A binder for this site has to solve two chemical problems at once. The surface, built from helices and a short loop, mixes oily side chains with amides and charged groups. Covering the oily parts is rewarding, but any polar group buried along with them needs a partner to replace the water it loses.

The target is the antitoxin component of a putative toxin-antitoxin system from Selenomonas, possibly just one domain of it: MIVSEKDAQILQIIVKHCDEIIEISRLFGKSKKEFIENYAYHSSCSMLIQTIGEVVKKISSDFLEKVPGIPWKDIKKMRNLFAHDYDHSLDFEIVWDTIEQNIPILREVCAHILKENNYEIIRVKSLKFPK

The starting binder is a nanobody (VHH): QVQLQESGGGLVQPGGSLRLSCAASGFTSNINVLSWVRQAPGEGREWVSSIIVEFNIKWYADSVKGRFTIARDNVKNTLYLLMDSLKSDDTAVYYCAKRSFKALKGTEIYWGQGTQVTVSS

Predicted complex (target, then binder):
Amino acid sequence: MIVSEKDAQILQIIVKHCDEIIEISRLFGKSKKEFIENYAYHSSCSMLIQTIGEVVKKISSDFLEKVPGIPWKDIKKMRNLFAHDYDHSLDFEIVWDTIEQNIPILREVCAHILKENNYEIIRVKSLKFPK
Amino acid sequence: QVQLQESGGGLVQPGGSLRLSCAASGFTSNINVLSWVRQAPGEGREWVSSIIVEFNIKWYADSVKGRFTIARDNVKNTLYLLMDSLKSDDTAVYYCAKRSFKALKGTEIYWGQGTQVTVSS
């Protein structure tokens, strides 16, 4: 698959944020209970998912048509779950399911496309608990 | 209609090998994600490996990486898990699972009935 440089840069950002979510999950023990109960855990992951939804809007329609199996419309809609104009209950069950089931798939597809087009993956630093 | 049937489980000594099979039907032309998930007695389900069929992209849990291989026979529509260097910790019921990537809410996972793998002397 041929990928424009602009779309490749967006894919690099998506992979980076997927890897950040995975690293945060590792740091907090990858537990649904901890995710729901720990504000730092679910807030940081939710922000990264929101950012993924934002950058997906910038991907060319030509690229999106070449990868129709990824639910691009639903990924964009995750941005709407974090709207601050209304007092909406954020469903952390849905966010957790997205992290556990969908983020790894999104990461692997985007990384595969980048590799096939000779683009590098942006490295994510290992997290440590602060002293 | 999606149907999944696992087979190939059994009793094996530590260090041994097994090949699990999942006969699958009801595939669509959309992106299909097939997975192996295991559940040890008294434990929650643990993801083992997945394949994105349309891209032949495979990935593994750290606990099995280098020992297990996921594969698919497109002609027979059969998913395999080739397990080498088995340990007692691998003892579990192994499930085949299928989901459409369109199910962002995680609501359309289809499961087989499972096959028992026991690693014991």

Numbering is sequential along each chain rather than by an antibody scheme, and CDR1, CDR2 and CDR3 are the nanobody's binding loops. Every structure here is modelled, and every outcome is computed from those models rather than measured. Each variant is made from the running best, initially the starting design, and compared with it.

What does F101L do? In the starting design, Phe101 of the binder's CDR3 rests its ring against target residues Pro71, Asn102, Ile105 and Leu106.

Result: The edit is disfavored by the calculation and is dropped. The variant has no reliable modelled pose, so its contacts cannot be read. Leucine is smaller, and in this particular background the loop may depend on the surface the ring covers.

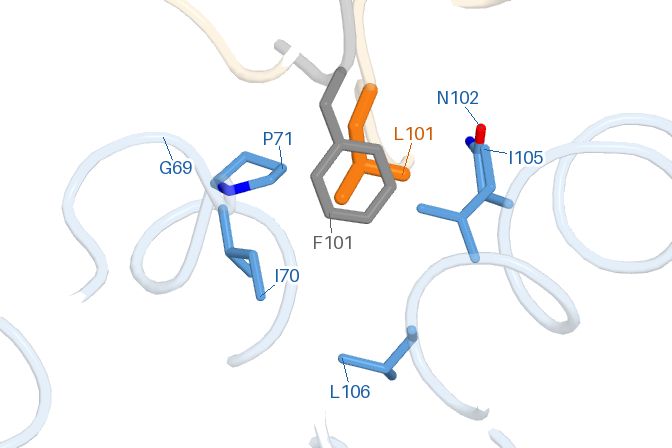
F101L beside target Pro71, Asn102, Ile105 and Leu106, with the old side chain gray, the new one orange and target residues blue. Here and below, any dashes link polar atoms that lie close in one sampled model; the description keeps to bonds found in a majority of the models.

How does F101Y fare? It keeps the ring that meets the target's Pro71 and Leu106 and adds a hydroxyl at the tip.

Result: A predicted loss, with no dependable pose. One possible reason is that a hydroxyl is costly to bury in such nonpolar surroundings.

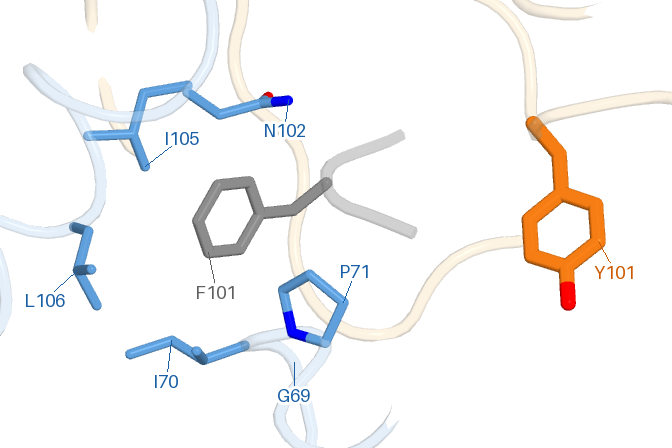
F101Y laid onto the earlier pose, near target Pro71, Ile105 and Leu106.

What happens with I31Y + G106E? Binder Ile31, in CDR1, lies against the target's loop at Gly69, while Gly106 in CDR3 only grazes target Gln101.

Result: The pair is expected to hurt, and the binder cannot be placed with confidence. Tyrosine could crowd the loop, or glutamate could be repelled by nearby target acids, but the effects cannot be separated.

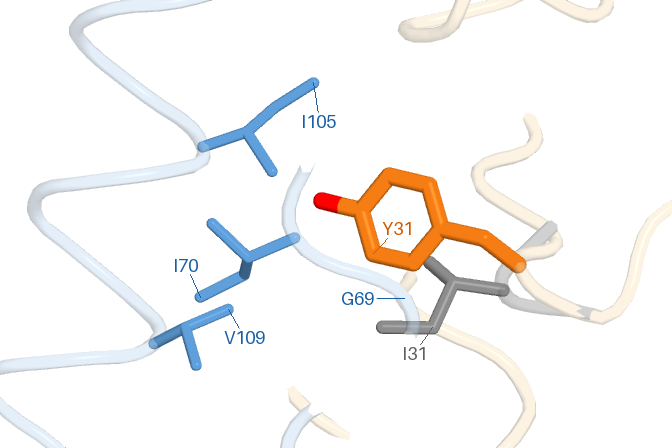
I31Y laid onto the earlier pose, with target Gly69, Ile70, Ile105 and Val109.

What about A103S + L104V, neighbors in CDR3? Ala103 brushes target Asn102. Leu104 leans on target Asp74 and hydrogen bonds to Asn102 through its backbone.

Result: The calculation disfavors this variant and leaves its pose uncertain. Serine adds polarity, and valine is shorter than leucine and branches closer to the backbone, so either might unsettle the loop.

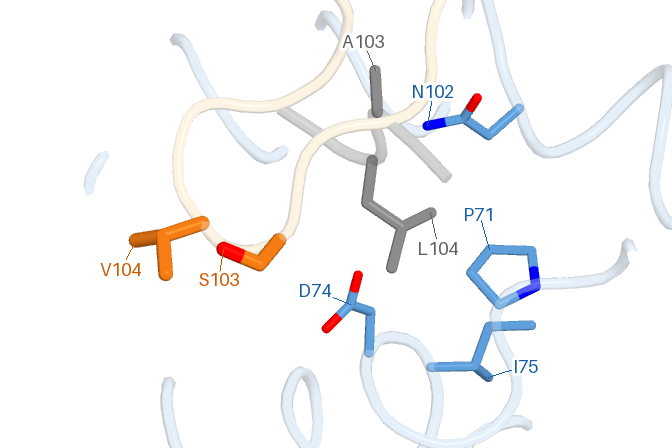
A103S + L104V laid onto the earlier pose, near target Asp74, Ile75 and Asn102.

How does N30R + F101L compare? Asn30 in CDR1 has no consistent contact with the target, whereas Phe101 covers the patch around target Pro71 and Ile105.

Result: This is a predicted loss, so the starting design remains the running best. No trustworthy pose emerges. Since F101L alone is also disfavored in this background, arginine at position 30 evidently does not compensate for it.

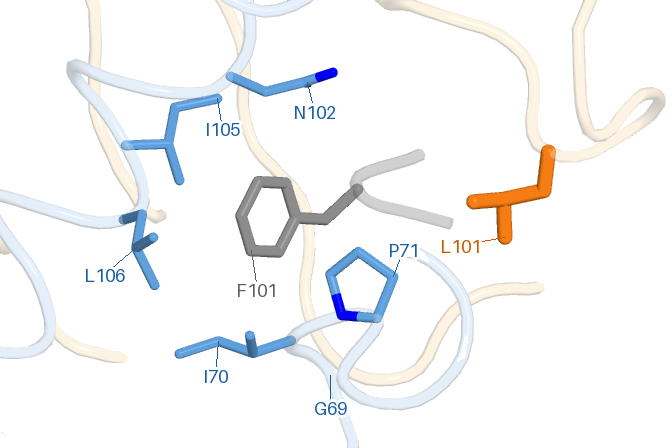
F101L laid onto the earlier pose, among target Ile70, Pro71, Ile105 and Leu106.

What does G106R change? Binder Gly106 has no side chain and makes only glancing contact with target Gln101.

Result: A large predicted gain, and G106R is carried forward. Arg106 lightly touches target Glu93, Ile94 and Asp97. Elsewhere, binder Lys105 gains a salt bridge to target Asp74, Arg99 a hydrogen bond to target Gln101, and Phe55 a contact with target Val67. The positive charge plausibly suits the nearby acids, and replacing a flexible glycine may also steady CDR3.

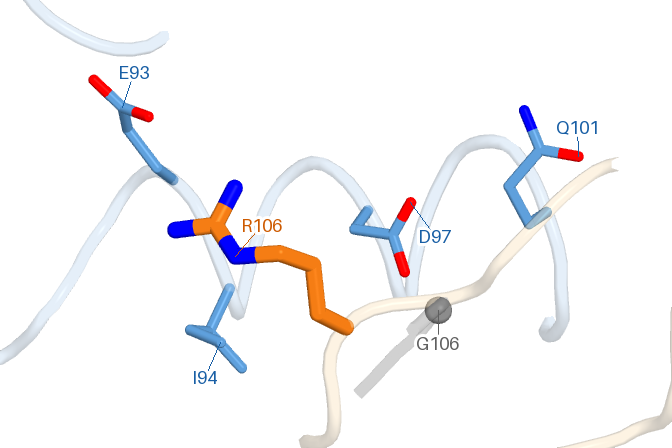
G106R with target Glu93, Ile94, Asp97 and Gln101.

Does V33I make a difference? Val33 in CDR1 sits against target Ile105, and isoleucine is one carbon larger.

Result: The edit is favored by the calculation and joins G106R in the running best. Ile33 meets the same Ile105, perhaps filling the space more snugly. CDR2 adjusts too: Phe55 trades target Val67 for His112, and Ile57 lets go of target Val109.

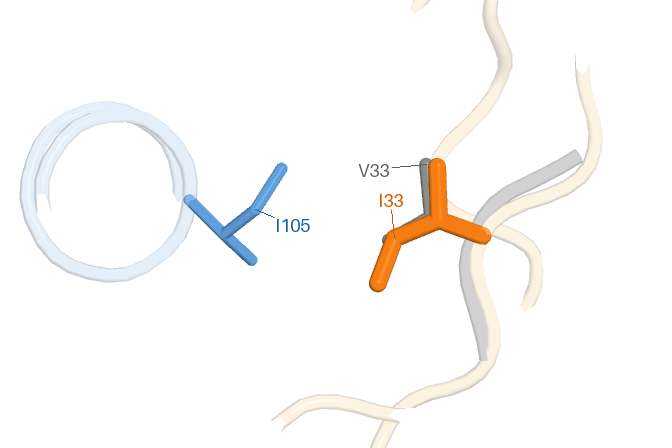
V33I next to target Ile105.

What follows from N30R + R106P? In the running best, binder Asn30 skims target Gly69, and Arg106 skims target Asp97.

Result: These edits are expected to hurt and are not kept. Both new residues retain those faint contacts. Binder Thr107 loses a hydrogen bond to target Asn102 while Arg99 gains one, and Leu104 reaches target Val95. The contacts offer no clear explanation, though losing the charge at 106 or constraining the backbone with proline could matter.

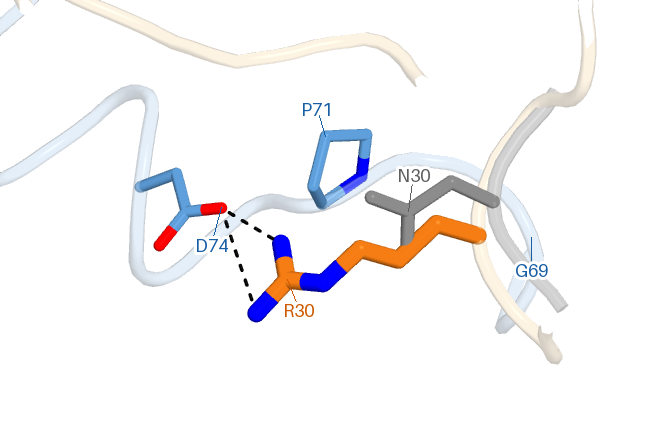
N30R near target Gly69, Pro71 and Asp74.

Where does N30S + F55N lead? Binder Asn30 is at the fringe of the site by target Gly69, and Phe55 in CDR2 lies across target Val109, His112 and Ile113.

Result: The predicted loss is large, and the pose shifts. Ser30 has no steady contact, and Asn55 leaves the helix to hydrogen bond with the backbone of target Gly69. Among other rearrangements, binder Ile52 loses target Ile105. Removing the ring from a largely nonpolar patch is the likelier cause, although it is not tested alone.

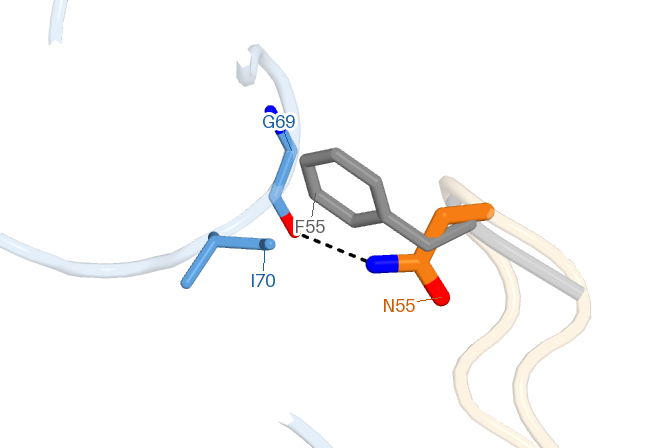
F55N with the old binder laid onto the new pose, beside target Gly69 and Ile70.

What is the effect of F101Y + L104I? Binder Phe101 now nestles among target Ile70, Pro71, Ile75, Asn102, Ile105 and Leu106. Leu104 contacts target Met78 and Leu81, and its backbone hydrogen bonds to target Thr98.

Result: The variant is strongly disfavored by the calculation and has no convincing pose. A buried hydroxyl at 101 and altered branching at 104 could each disturb the fit of CDR3.

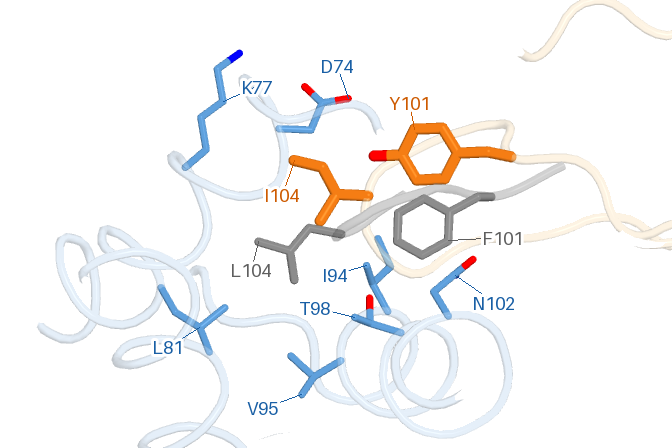
F101Y + L104I laid onto the earlier pose, with target Leu81, Ile94, Thr98 and Asn102.

How does the interface respond to K102T? Lys102 in CDR3 uses its backbone to hydrogen bond with target Asn102.

Result: Predicted binding is essentially unchanged, and the running best keeps lysine. Thr102 preserves the backbone bond and adds one from its side chain to Asn102. The new bond may only repay the cost of displacing water.

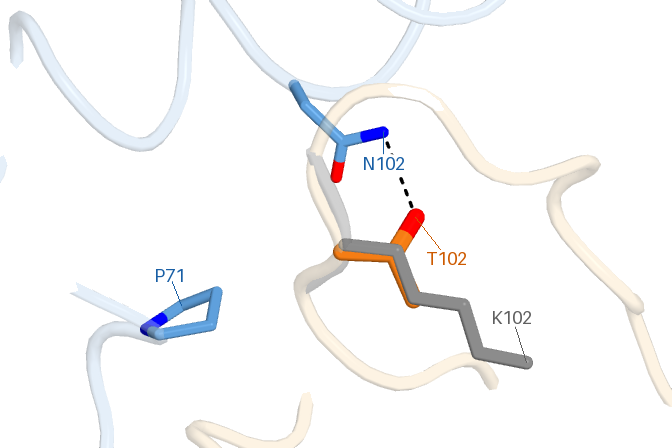
K102T beside target Pro71 and Asn102.

What comes of L104D? Binder Leu104 rests on target Met78 and Leu81, with its backbone bonded to target Thr98.

Result: The edit is expected to hurt badly, and no reliable pose is found. Aspartate resembles leucine in outline, but it would probably have to shed water to put its charge among those nonpolar side chains, with little in return.

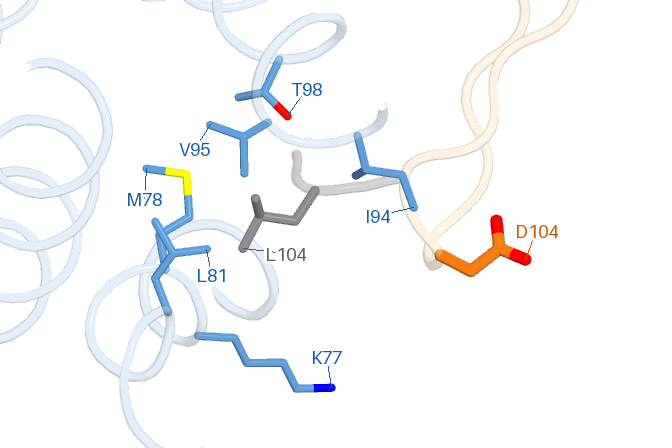
L104D laid onto the earlier pose, among target Met78, Leu81, Ile94 and Thr98.

How does F55Y + F101L turn out? Binder Phe55 covers target Val109, His112 and Ile113, while Phe101 occupies the patch running from target Ile70 and Pro71 to Ile105 and Leu106.

Result: A predicted gain, and both edits enter the running best. Tyr55 keeps Val109 and His112, and Leu101 keeps target Ile70, Pro71, Asn102 and Ile105. Contacts with target Ile75, Leu106 and Ile113 drop away at these positions, as does the hydrogen bond from binder Thr107 to Asn102, so the contacts do not explain the gain. F101L is disfavored in the starting design, which suggests that its effect depends on the rest of the binder.

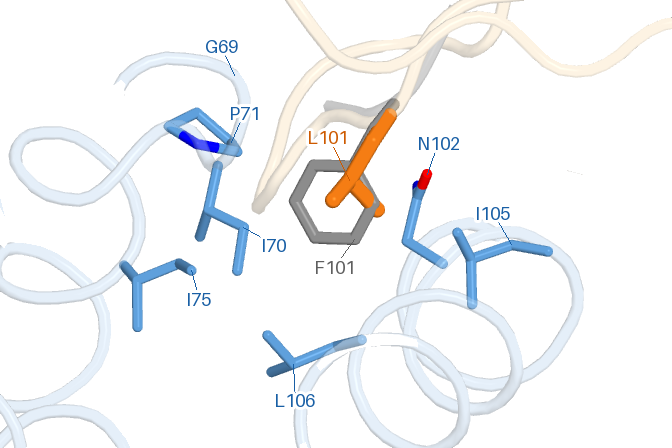
F101L among target Ile70, Pro71, Ile75, Asn102, Ile105 and Leu106.

What does L104I do on its own? Binder Leu104 now sits against target Met78, Leu81 and Ile94, with its backbone hydrogen bonded to target Thr98.

Result: A large predicted loss. Ile104 keeps Met78 and Leu81 and reaches target Phe82, but gives up Ile94 and the bond to Thr98. The two side chains have the same atoms, so shape is the likely issue: branching next to the backbone may pull the loop out of position.

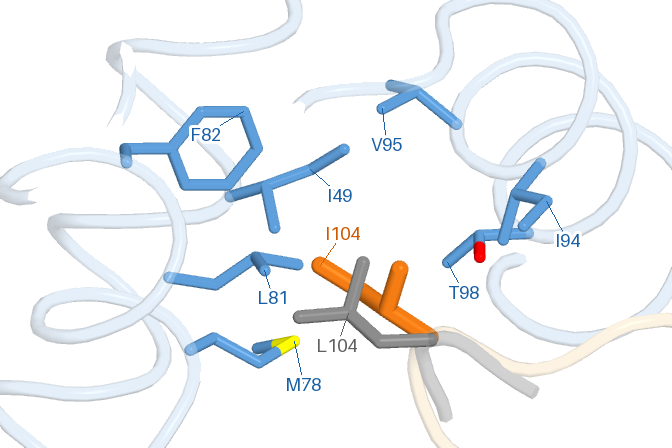
L104I among target Met78, Leu81, Phe82, Ile94 and Thr98.

What does Y55E + I57H do in CDR2? Tyr55 lies on target Val109 and His112, and Ile57 on target Glu108 and His112.

Result: The calculation strongly disfavors the pair, leaving the pose unresolved. Both edits make this face more polar, and Glu55 could bring a negative charge near target Glu108. Either edit could be responsible.

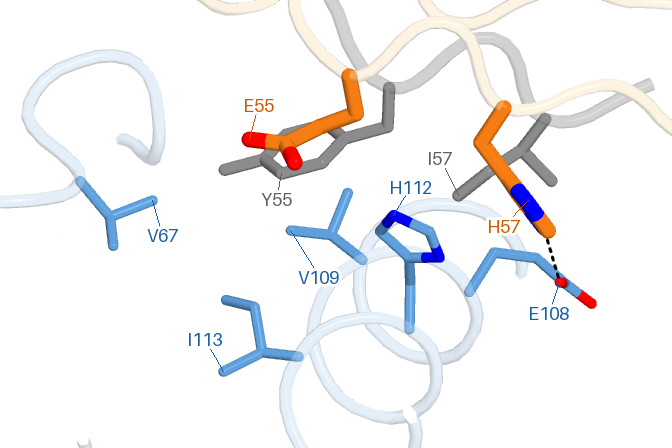
Y55E + I57H near target Glu108, Val109, His112 and Ile113.

How does Y55W fare? It swaps the single ring that rests on target Val109 and His112 for tryptophan's fused pair.

Result: Tryptophan is expected to hurt considerably, and the binder has no dependable pose. The broader side chain may not fit where phenylalanine and tyrosine do.

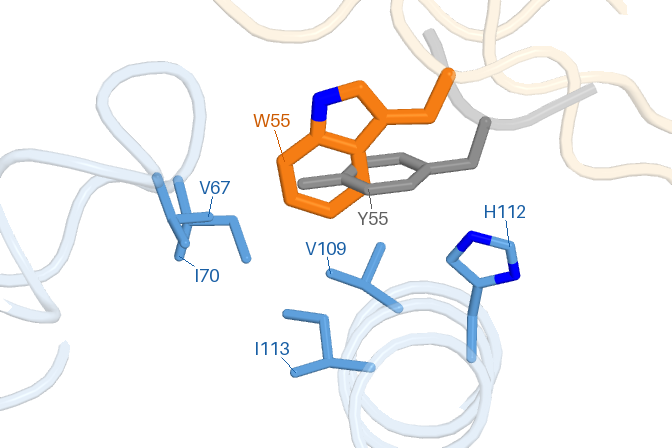
Y55W with target Val67, Ile70, Val109, His112 and Ile113.

What happens with L101F? Binder Leu101 contacts target Ile70, Pro71, Asn102 and Ile105, and this edit restores the starting residue while leaving Tyr55 in place.

Result: The predicted loss is large, so leucine stays. Phe101 regains target Ile75 and Leu106 but lets go of Ile70. Elsewhere, binder Lys105 loses its salt bridge to target Asp74, Leu104 loses target Ile94, and Ile52 loses target Val109. In this background, the bulkier ring seems to gain local contact at the expense of the wider fit.

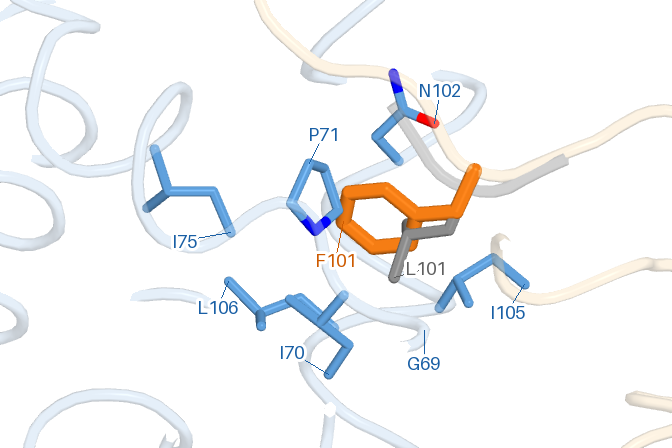
L101F among target Ile70, Pro71, Ile75, Asn102, Ile105 and Leu106.

The best design overall carries V33I + F55Y + F101L + G106R, with a confidently modelled interface and a large predicted gain over the start: QVQLQESGGGLVQPGGSLRLSCAASGFTSNINILSWVRQAPGEGREWVSSIIVEYNIKWYADSVKGRFTIARDNVKNTLYLLMDSLKSDDTAVYYCAKRSLKALKRTEIYWGQGTQVTVSS

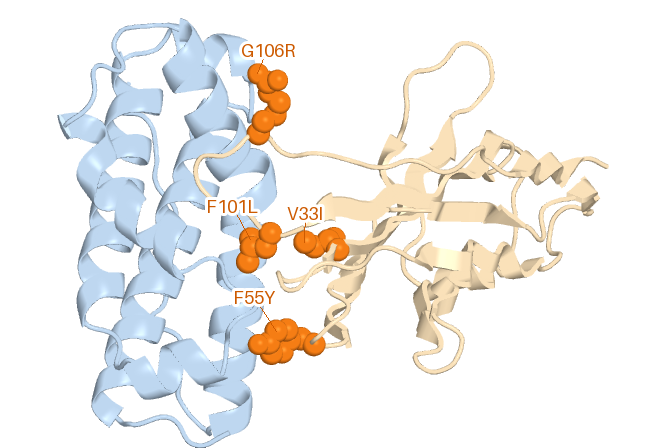
The final complex, with the target pale blue, the binder pale orange and the side chains that differ from the start as orange spheres.

Against this target, the predictions favor a nonpolar center with polar partners around it. Binder Ile33, Ile52, Trp59 and Leu101 gather on target Ile105, while Ile31 holds the loop at target Gly69. Position 55 does best with a single aromatic ring over target Val109 and His112. Position 101 needs a nonpolar side chain sized to its surroundings: phenylalanine in the starting design, leucine in the final one. At 104, leucine is preferred, reaching target Met78, Leu81 and Ile94 while its backbone bonds to Thr98.

At the rim, the predictions favor arginine at binder position 106, near target Glu93 and Asp97, with binder Lys105 paired to target Asp74 and Arg99 bonded to target Gln101. They argue against tyrosine at 101, isoleucine or aspartate at 104, and tryptophan at 55. Asparagine or glutamate at 55 and glutamate or proline at 106 also look best avoided, though each is tested only alongside another edit.